The target is a germin-like protein from Pentapetalae.

Target sequence: MNGKFCKDPKLVTPNDFSFEGLHIPKNTSNPIGFTVTPVNVEQLPGLNTLGISMVRFDYAPNGLNPPHTHPRGTEIQVVLEGTLNVGFVTSFPDNRLFSKVLNKGDVFVFPIGLVHFQNNVGGTHVVAIASLSS

Starting nanobody, numbered sequentially rather than by an antibody scheme: QVQLQESGGGLVQAGGSLRLSCAASGSDLSDYSMGWYRQAPGKQREFVAISLGVLKMYAGSVKGRFTISRDNAKNTVYLQMNSLEPEDTAVYYCNVMEDWTHYWGQGTQVTVSA

Modelled complex:
Amino acid sequence: MNGKFCKDPKLVTPNDFSFEGLHIPKNTSNPIGFTVTPVNVEQLPGLNTLGISMVRFDYAPNGLNPPHTHPRGTEIQVVLEGTLNVGFVTSFPDNRLFSKVLNKGDVFVFPIGLVHFQNNVGGTHVVAIASLSS
Amino acid sequence: QVQLQESGGGLVQAGGSLRLSCAASGSDLSDYSMGWYRQAPGKQREFVAISLGVLKMYAGSVKGRFTISRDNAKNTVYLQMNSLEPEDTAVYYCNVMEDWTHYWGQGTQVTVSA
């Protein structure tokens, strides 16, 4: 096994399928102004082989998750606090920007393989939760 | 290992212009975000401008005044800073994000006098 979830089925309990404390913010006093609280198989062993994960994002004012092109699963994200500027750029040759300012409760989808970003353009802290396919 | 070298900082009067350059070495960075952050005394480092492909992003405080450009053949990113204000006074850091790792230059001081 990859050292994550490799448990005798007879010993599996509900605790293998739960994660506590996602409401606890991480400090954004870092050079990037952005922190990530992952919930993947390392934090939640019951996710092993299920092809999904979840993350919490915290953004200080002007915090940025910069444009990124590495393969990642499709991401669906909801803003829980504050206002977040988000977007993606479609593939060459069209190179179209799809962007939106999300308020609390707004949801956005980032299709797999596209360059995408999130940026706190407001004056307050932003909290977002995302789920990803892998 | 990615190494970044900034240049072009200095002292300028309000309303003036400066052009920062950042040369990168160690690998081809054309597929990664490169750009600029800044840090004023006593404040957190903040995003200023980032470029990847056709996408250019700016902090609200500099939008319309600063222009990021990039020469992938020279592995170099530029920041044209116009209409400078005293609030733009900071150490400006070049940054690249390669595979979730942020690499930083040593910084170049920009001082805008009233």

Every structure described here, and every gain, loss or tie, is computed rather than measured.

## Design 1: Asp99Ser

The swap Asp99Ser, in the binder's CDR3, is predicted to be neutral. Asp99 hydrogen-bonds to the target's His70 and rests against it, whereas the shorter serine makes no lasting contact. Losing this bond costs nothing apparent, perhaps because water can satisfy both partners about as well. The starting nanobody remains the template, the best design so far, on which the next swap is made.

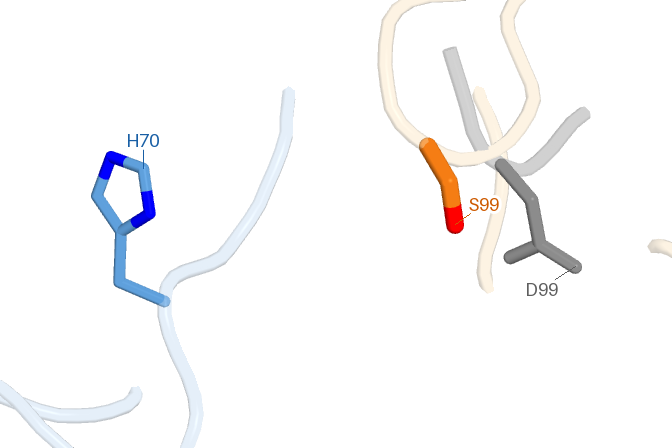
Asp99Ser beside the target's His70, with the old side chain in gray, the new one in orange and target residues in blue. Dashes in these pictures mark polar contacts in a single prediction; the discussion ignores those that don't recur across predictions.

## Design 2: Gly53Arg and Met97Tyr

Together, Gly53Arg in CDR2 and Met97Tyr in CDR3 are predicted to boost binding. Gly53 has no steady contact, while arginine reaches the target's Val115. Tyr97 keeps methionine's packing against the target's Pro66 and His68 and adds a hydrogen bond to Asn65. An aromatic ring with a polar tip plausibly suits this partly polar loop.

Elsewhere, the binder's Ile50 gains contact with Pro66 and its Leu55 with Val115, while its Trp100 leaves Asn65 and His68. This comparison cannot divide the credit between the swaps. Both enter the template.

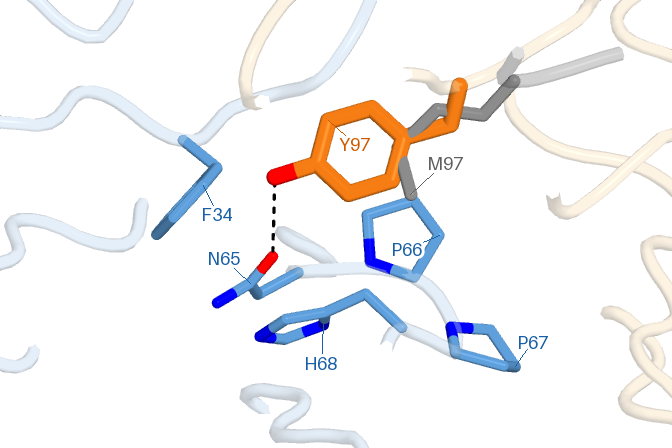
Met97Tyr with the target's Phe34, Asn65, Pro66, Pro67 and His68.

## Design 3: Tyr97Asn

The predicted effect of Tyr97Asn in CDR3 is negative. Asparagine still touches the target's Pro66 but loses both the packing on His68 and the hydrogen bond to Asn65. The binder's His102 also slips off Pro66. Although asparagine can form hydrogen bonds, it probably lacks the reach to make this one. Tyr97 stays.

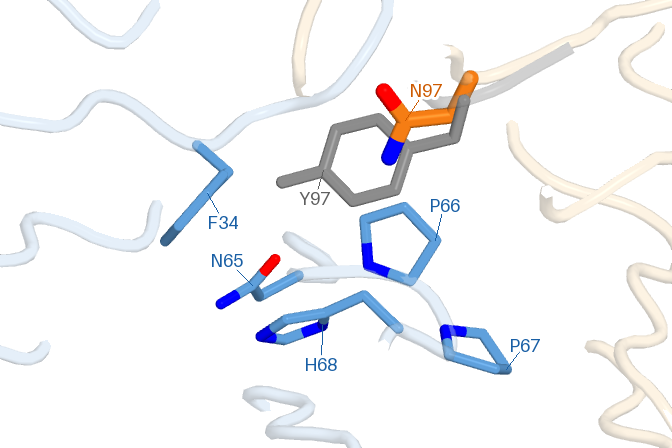
Tyr97Asn with the target's Phe34 and the stretch from Asn65 to His68.

## Design 4: Ile50Lys and Tyr97Asn

Combining Ile50Lys in CDR2 with Tyr97Asn in CDR3 is predicted to be strongly deleterious. Ile50 lies against the target's Pro66 and Pro67, but lysine keeps only Pro67. Asn97 merely grazes those prolines and His68, with no bond to Asn65.

The drop exceeds that of Tyr97Asn alone, suggesting that lysine adds harm of its own. Proline rings offer a nonpolar surface and nothing to compensate a charge. Neither swap is kept.

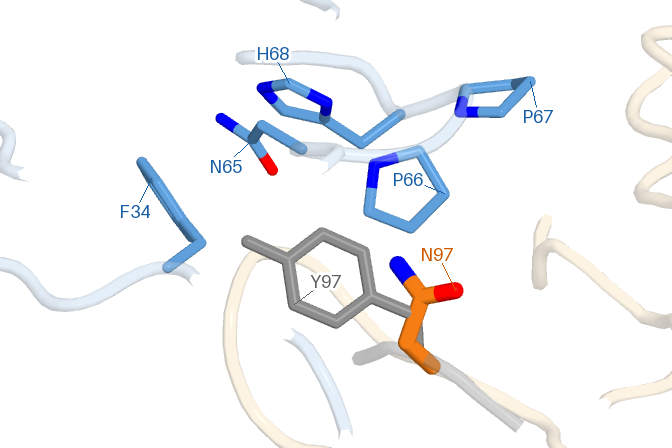
Tyr97Asn, one of this design's two swaps, with the target's Phe34, Asn65, Pro66, Pro67 and His68.

## Design 5: Asn95Ile

Asn95Ile, at the base of the binder's CDR3, is favored by the calculation. The asparagine has no steady target contact, and isoleucine only brushes the target's Ile32. Meanwhile, the binder's Met57 loses contact with Leu64, and its His102 with Pro66.

These contacts do not explain the gain. A nonpolar side chain may sit more comfortably near Ile32 or help support CDR3, but that is conjecture. Ile95 joins the template.

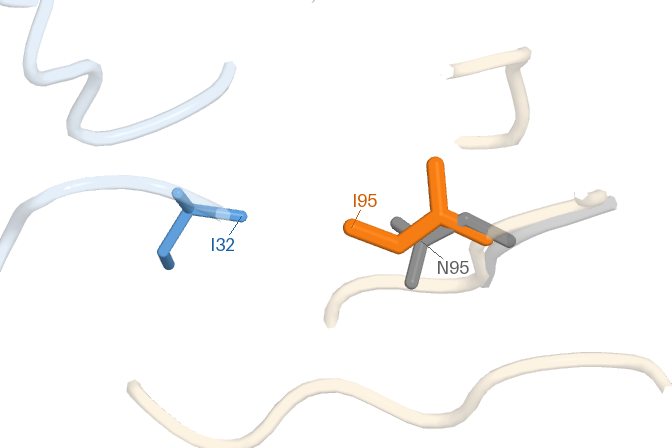
The binder's Asn95Ile swap beside the target's Ile32.

## Design 6: Ile50Leu

In CDR2, Ile50Leu is predicted to diminish binding. Leucine retains isoleucine's contacts with the target's Pro66 and Pro67 and even adds Leu64, so lost contacts are not the explanation. The two side chains are equal in size but branch at different carbons, and isoleucine's shape may fit the prolines better. Touching more residues need not mean fitting better. The template keeps Ile50.

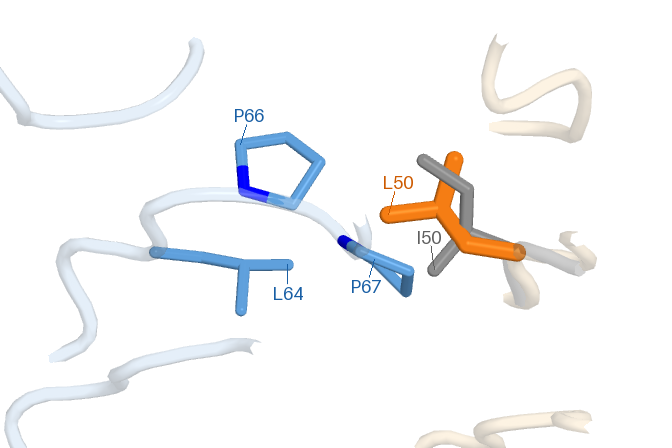
Ile50Leu with the target's Leu64, Pro66 and Pro67.

## Design 7: Leu52Thr and Leu55Val

The CDR2 pair Leu52Thr and Leu55Val has a large negative predicted effect. Thr52 keeps the target's Pro67 and Val115 but loses His68. Val55 keeps Pro67, Val89 and Val115 but no longer reaches Phe117.

Other contacts go too. The binder's Arg53 loses its packing on Val115 and a hydrogen bond it makes in the template to the backbone of Gly113, and framework Tyr37 leaves the target's Ile32. Shortening two side chains probably underfills this largely hydrophobic patch, though neither swap can be blamed individually. Both are dropped.

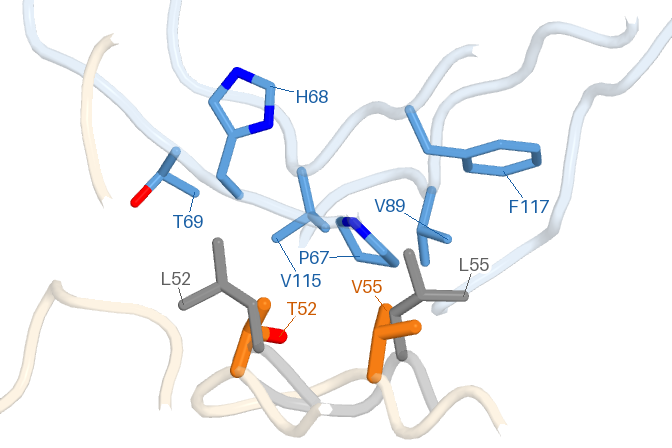
Leu52Thr and Leu55Val with the target's Pro67, His68, Thr69, Val89, Val115 and Phe117.

## Design 8: Ser33Asp and Ile50Val

The calculation strongly disfavors Ser33Asp in CDR1 combined with Ile50Val in CDR2. In the template, Ser33 hydrogen-bonds to the backbone of the target's Pro67, and Ile50 packs against Pro66 and Pro67. The variant cannot be placed reliably on the target, so its contacts are unknown.

Proline's backbone can only accept a hydrogen bond, and a charged aspartate cannot donate one. Valine, for its part, offers less packing surface. Either could contribute, and the template is unchanged.

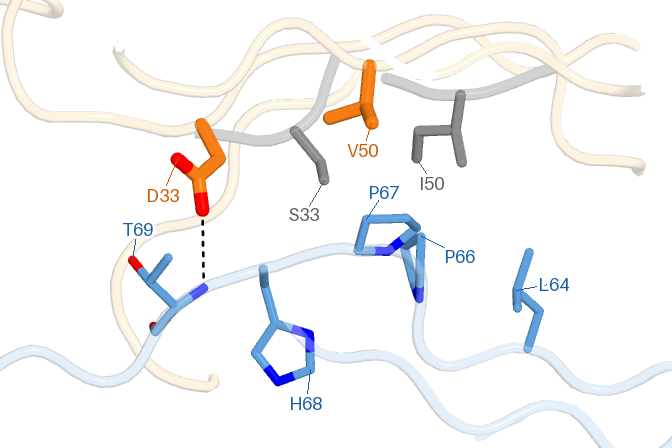
Ser33Asp and Ile50Val with the target's Leu64, Pro66, Pro67, His68 and Thr69.

## Design 9: Leu55Phe

Leu55Phe in CDR2 is predicted to be beneficial. Phenylalanine preserves leucine's contacts with the target's Pro67, Val89, Val115 and Phe117, and extends to the target's Leu97. All these neighbors are nonpolar, so the larger ring probably fills the patch more completely, with an aromatic partner in Phe117. Phe55 is carried forward.

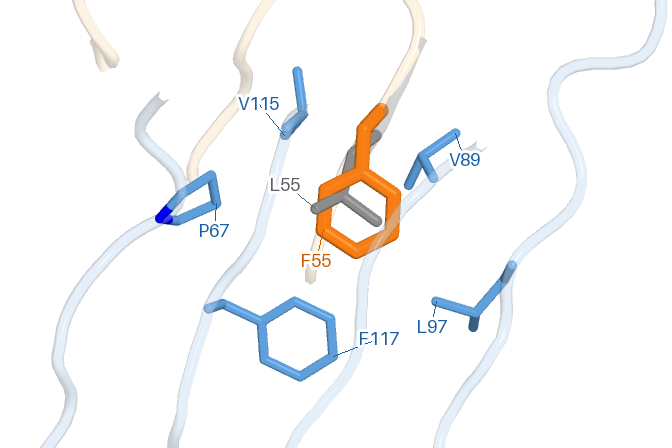
Leu55Phe with the target's Pro67, Val89, Leu97, Val115 and Phe117.

## Design 10: Leu52Tyr

Leu52Tyr, also in CDR2, is predicted to diminish binding sharply. Tyrosine keeps leucine's contacts with the target's Pro67, His68 and Val115, and adds packing and a hydrogen bond at Thr69. The binder's Tyr97 also gains contact with Ile32.

The adjacent binder residues, however, lose their hold. Arg53 parts from Gly113 and Val115, and Val54 from the target's Asn95. The bulky ring may displace the tip of CDR2, costing more than its new bond returns. Leu52 stays.

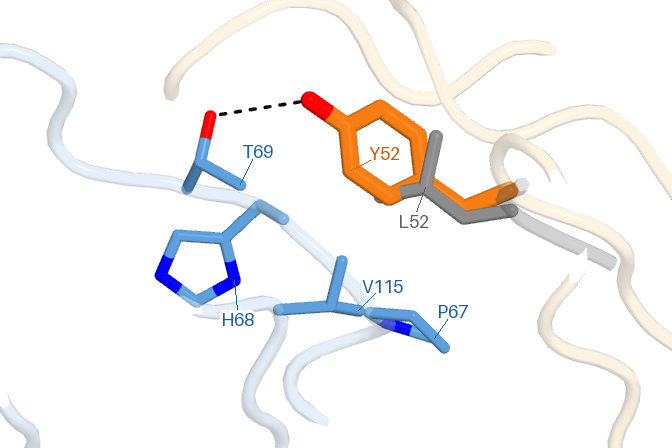
Leu52Tyr with the target's Pro67, His68, Thr69 and Val115.

## Design 11: Ser33Val

For Ser33Val in CDR1, the predicted effect is strongly negative. Valine lacks the hydroxyl that bonds to the backbone of the target's Pro67, and the model finds no trustworthy arrangement of the complex. Here the result belongs to position 33 alone. Since aspartate and valine are both bulkier than serine and neither side chain normally donates a hydrogen bond, the site appears to need a small donor. Ser33 is retained.

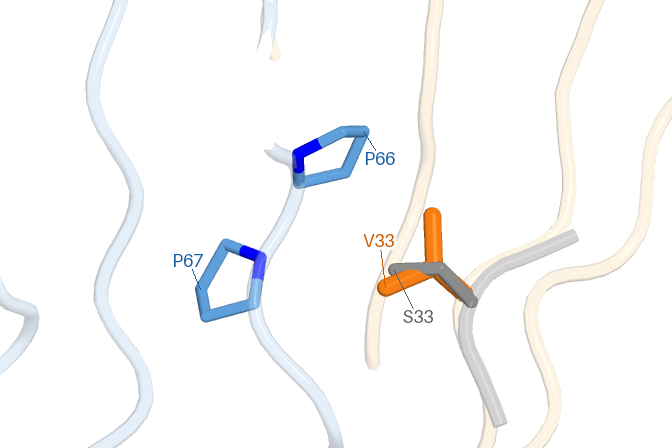
Ser33Val beside the target's Pro66 and Pro67.

## Design 12: Val54Ile and Tyr97Lys

Val54Ile in CDR2, paired with Tyr97Lys in CDR3, is heavily disfavored by the calculation. Ile54 touches the target's Asn95 just as valine does. Lys97 keeps only Pro66, giving up His68 and the bond to Asn65, and the binder's Trp100 loses contact with the target's Val55.

The lost contacts point toward lysine, which replaces a broad ring with a flexible, charged chain, but a cost from Ile54 cannot be excluded. Neither enters the template.

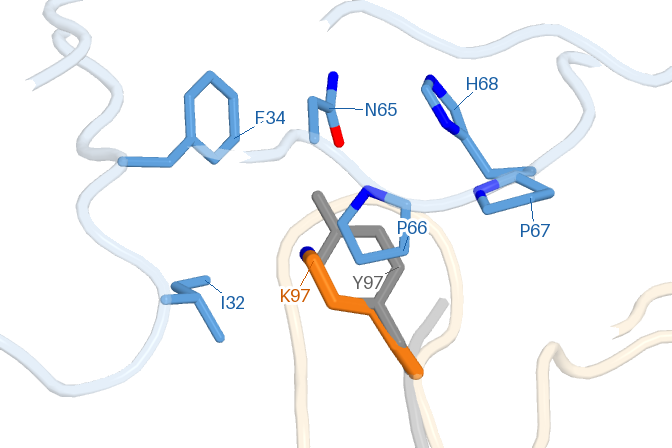
Tyr97Lys with the target's Ile32, Phe34, Asn65, Pro66, Pro67 and His68.

## Design 13: Ile50Val

On its own, Ile50Val in CDR2 is predicted to be deleterious. One carbon smaller, valine holds the target's Pro67 but loses Pro66. In the binder's CDR3, Tyr97 also leaves His68, and Trp100 leaves the target's Val55.

Valine has isoleucine's branching without its size, and leucine has its size without its branching, so both features seem to matter. This loss is milder than in design 8, which suggests that Ser33Asp contributed there, although the templates differ. Ile50 remains.

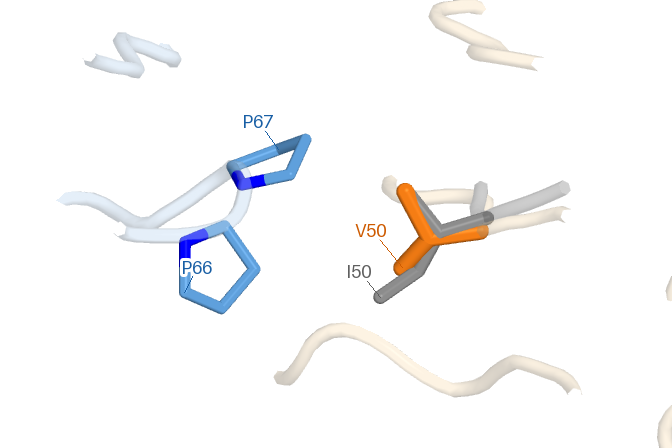
Ile50Val against the target's Pro66 and Pro67.

## Design 14: Tyr97Met

Tyr97Met, which restores the original CDR3 residue, is predicted to diminish binding. Methionine contacts the target's Pro66 but makes neither the packing on His68 nor the hydrogen bond to Asn65. This reversal isolates tyrosine's value in the current template and supports a role for it in design 2, while leaving the share of Arg53 unknown. Tyr97 is kept.

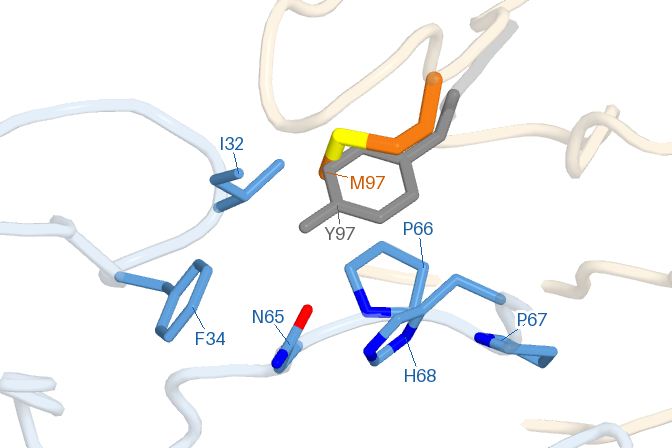
Tyr97Met with the target's Ile32, Phe34, Asn65, Pro66, Pro67 and His68.

## Design 15: Asp99Asn

The calculation is indifferent to Asp99Asn in CDR3. In this template, Asp99 only skims the target's His68 and His70, and asparagine skims His70 alone. As with serine, removing the charge makes no clear difference, which suggests a peripheral position. The template retains Asp99.

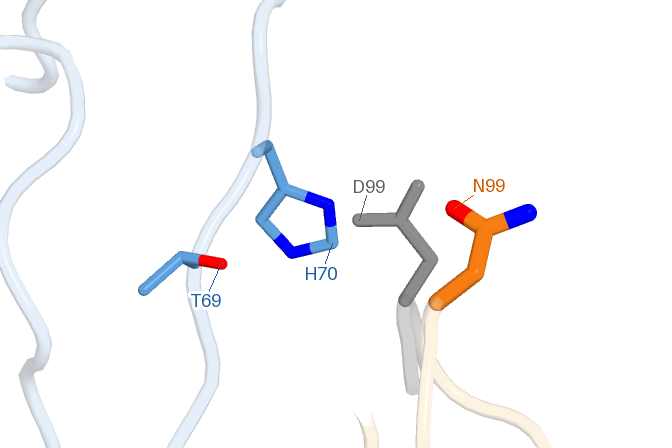
Asp99Asn near the target's Thr69 and His70.

## Design 16: Ile95Leu

Ile95Leu, at the base of CDR3, is predicted to be neutral. Both side chains make only glancing contact with the target's Ile32. Unlike position 50, this site seems to accept either shape, consistent with a preference for nonpolar character over an exact fit. Ile95 stays.

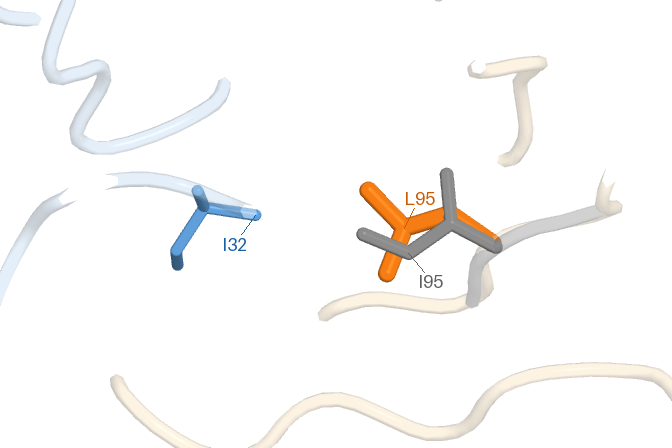
Ile95Leu beside the target's Ile32.

## The resulting nanobody

The best design overall is design 9, which carries Gly53Arg, Leu55Phe, Asn95Ile and Met97Tyr. It is predicted to bind far better than the starting nanobody, and its interface is modelled with confidence.

Final sequence: QVQLQESGGGLVQAGGSLRLSCAASGSDLSDYSMGWYRQAPGKQREFVAISLRVFKMYAGSVKGRFTISRDNAKNTVYLQMNSLEPEDTAVYYCIVYEDWTHYWGQGTQVTVSA

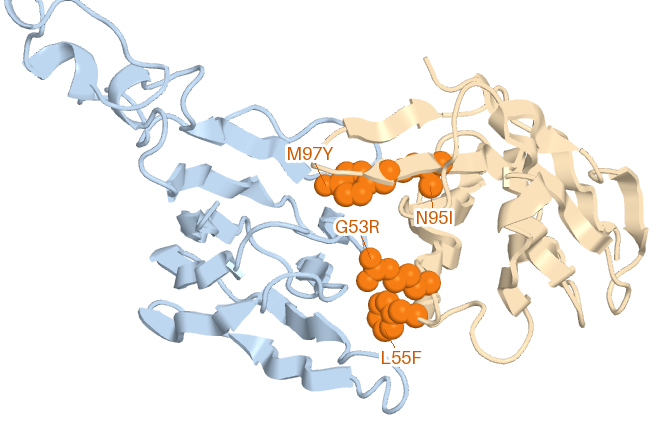
The whole final complex, with the target in pale blue, the binder in pale orange and the side chains that differ from the start as orange spheres.

## What this target wants

The predictions favor a close fit around the target's loop from Asn65 to His68. The binder supplies a small hydrogen-bond donor, Ser33, for the Pro67 backbone, isoleucine at 50 for the two prolines, and tyrosine at 97 to cover Pro66 and His68 while bonding to Asn65.

On the neighboring hydrophobic patch, they favor phenylalanine at binder position 55 and a medium-sized leucine at 52, with Arg53 reaching the target's Gly113 and Val115. Position 95 does best with a nonpolar residue, isoleucine or leucine, while 99 accepts aspartate, serine or asparagine.

Several binder residues that were never swapped complete the modelled interface. Trp100 lies against the target's Phe34, Val36, Val55 and Phe57, and Met57 against Leu64, Pro67 and Phe117. Framework residues Tyr37, Arg45, Phe47 and Trp104 together cover the target's Pro31, Ile32 and Leu64.

The calculations argue against replacing the binder's Ser33 or Tyr97, reshaping or charging position 50, placing tyrosine at 52, and shortening 52 and 55 together. They favor an added contact chiefly when it leaves the surrounding fit intact.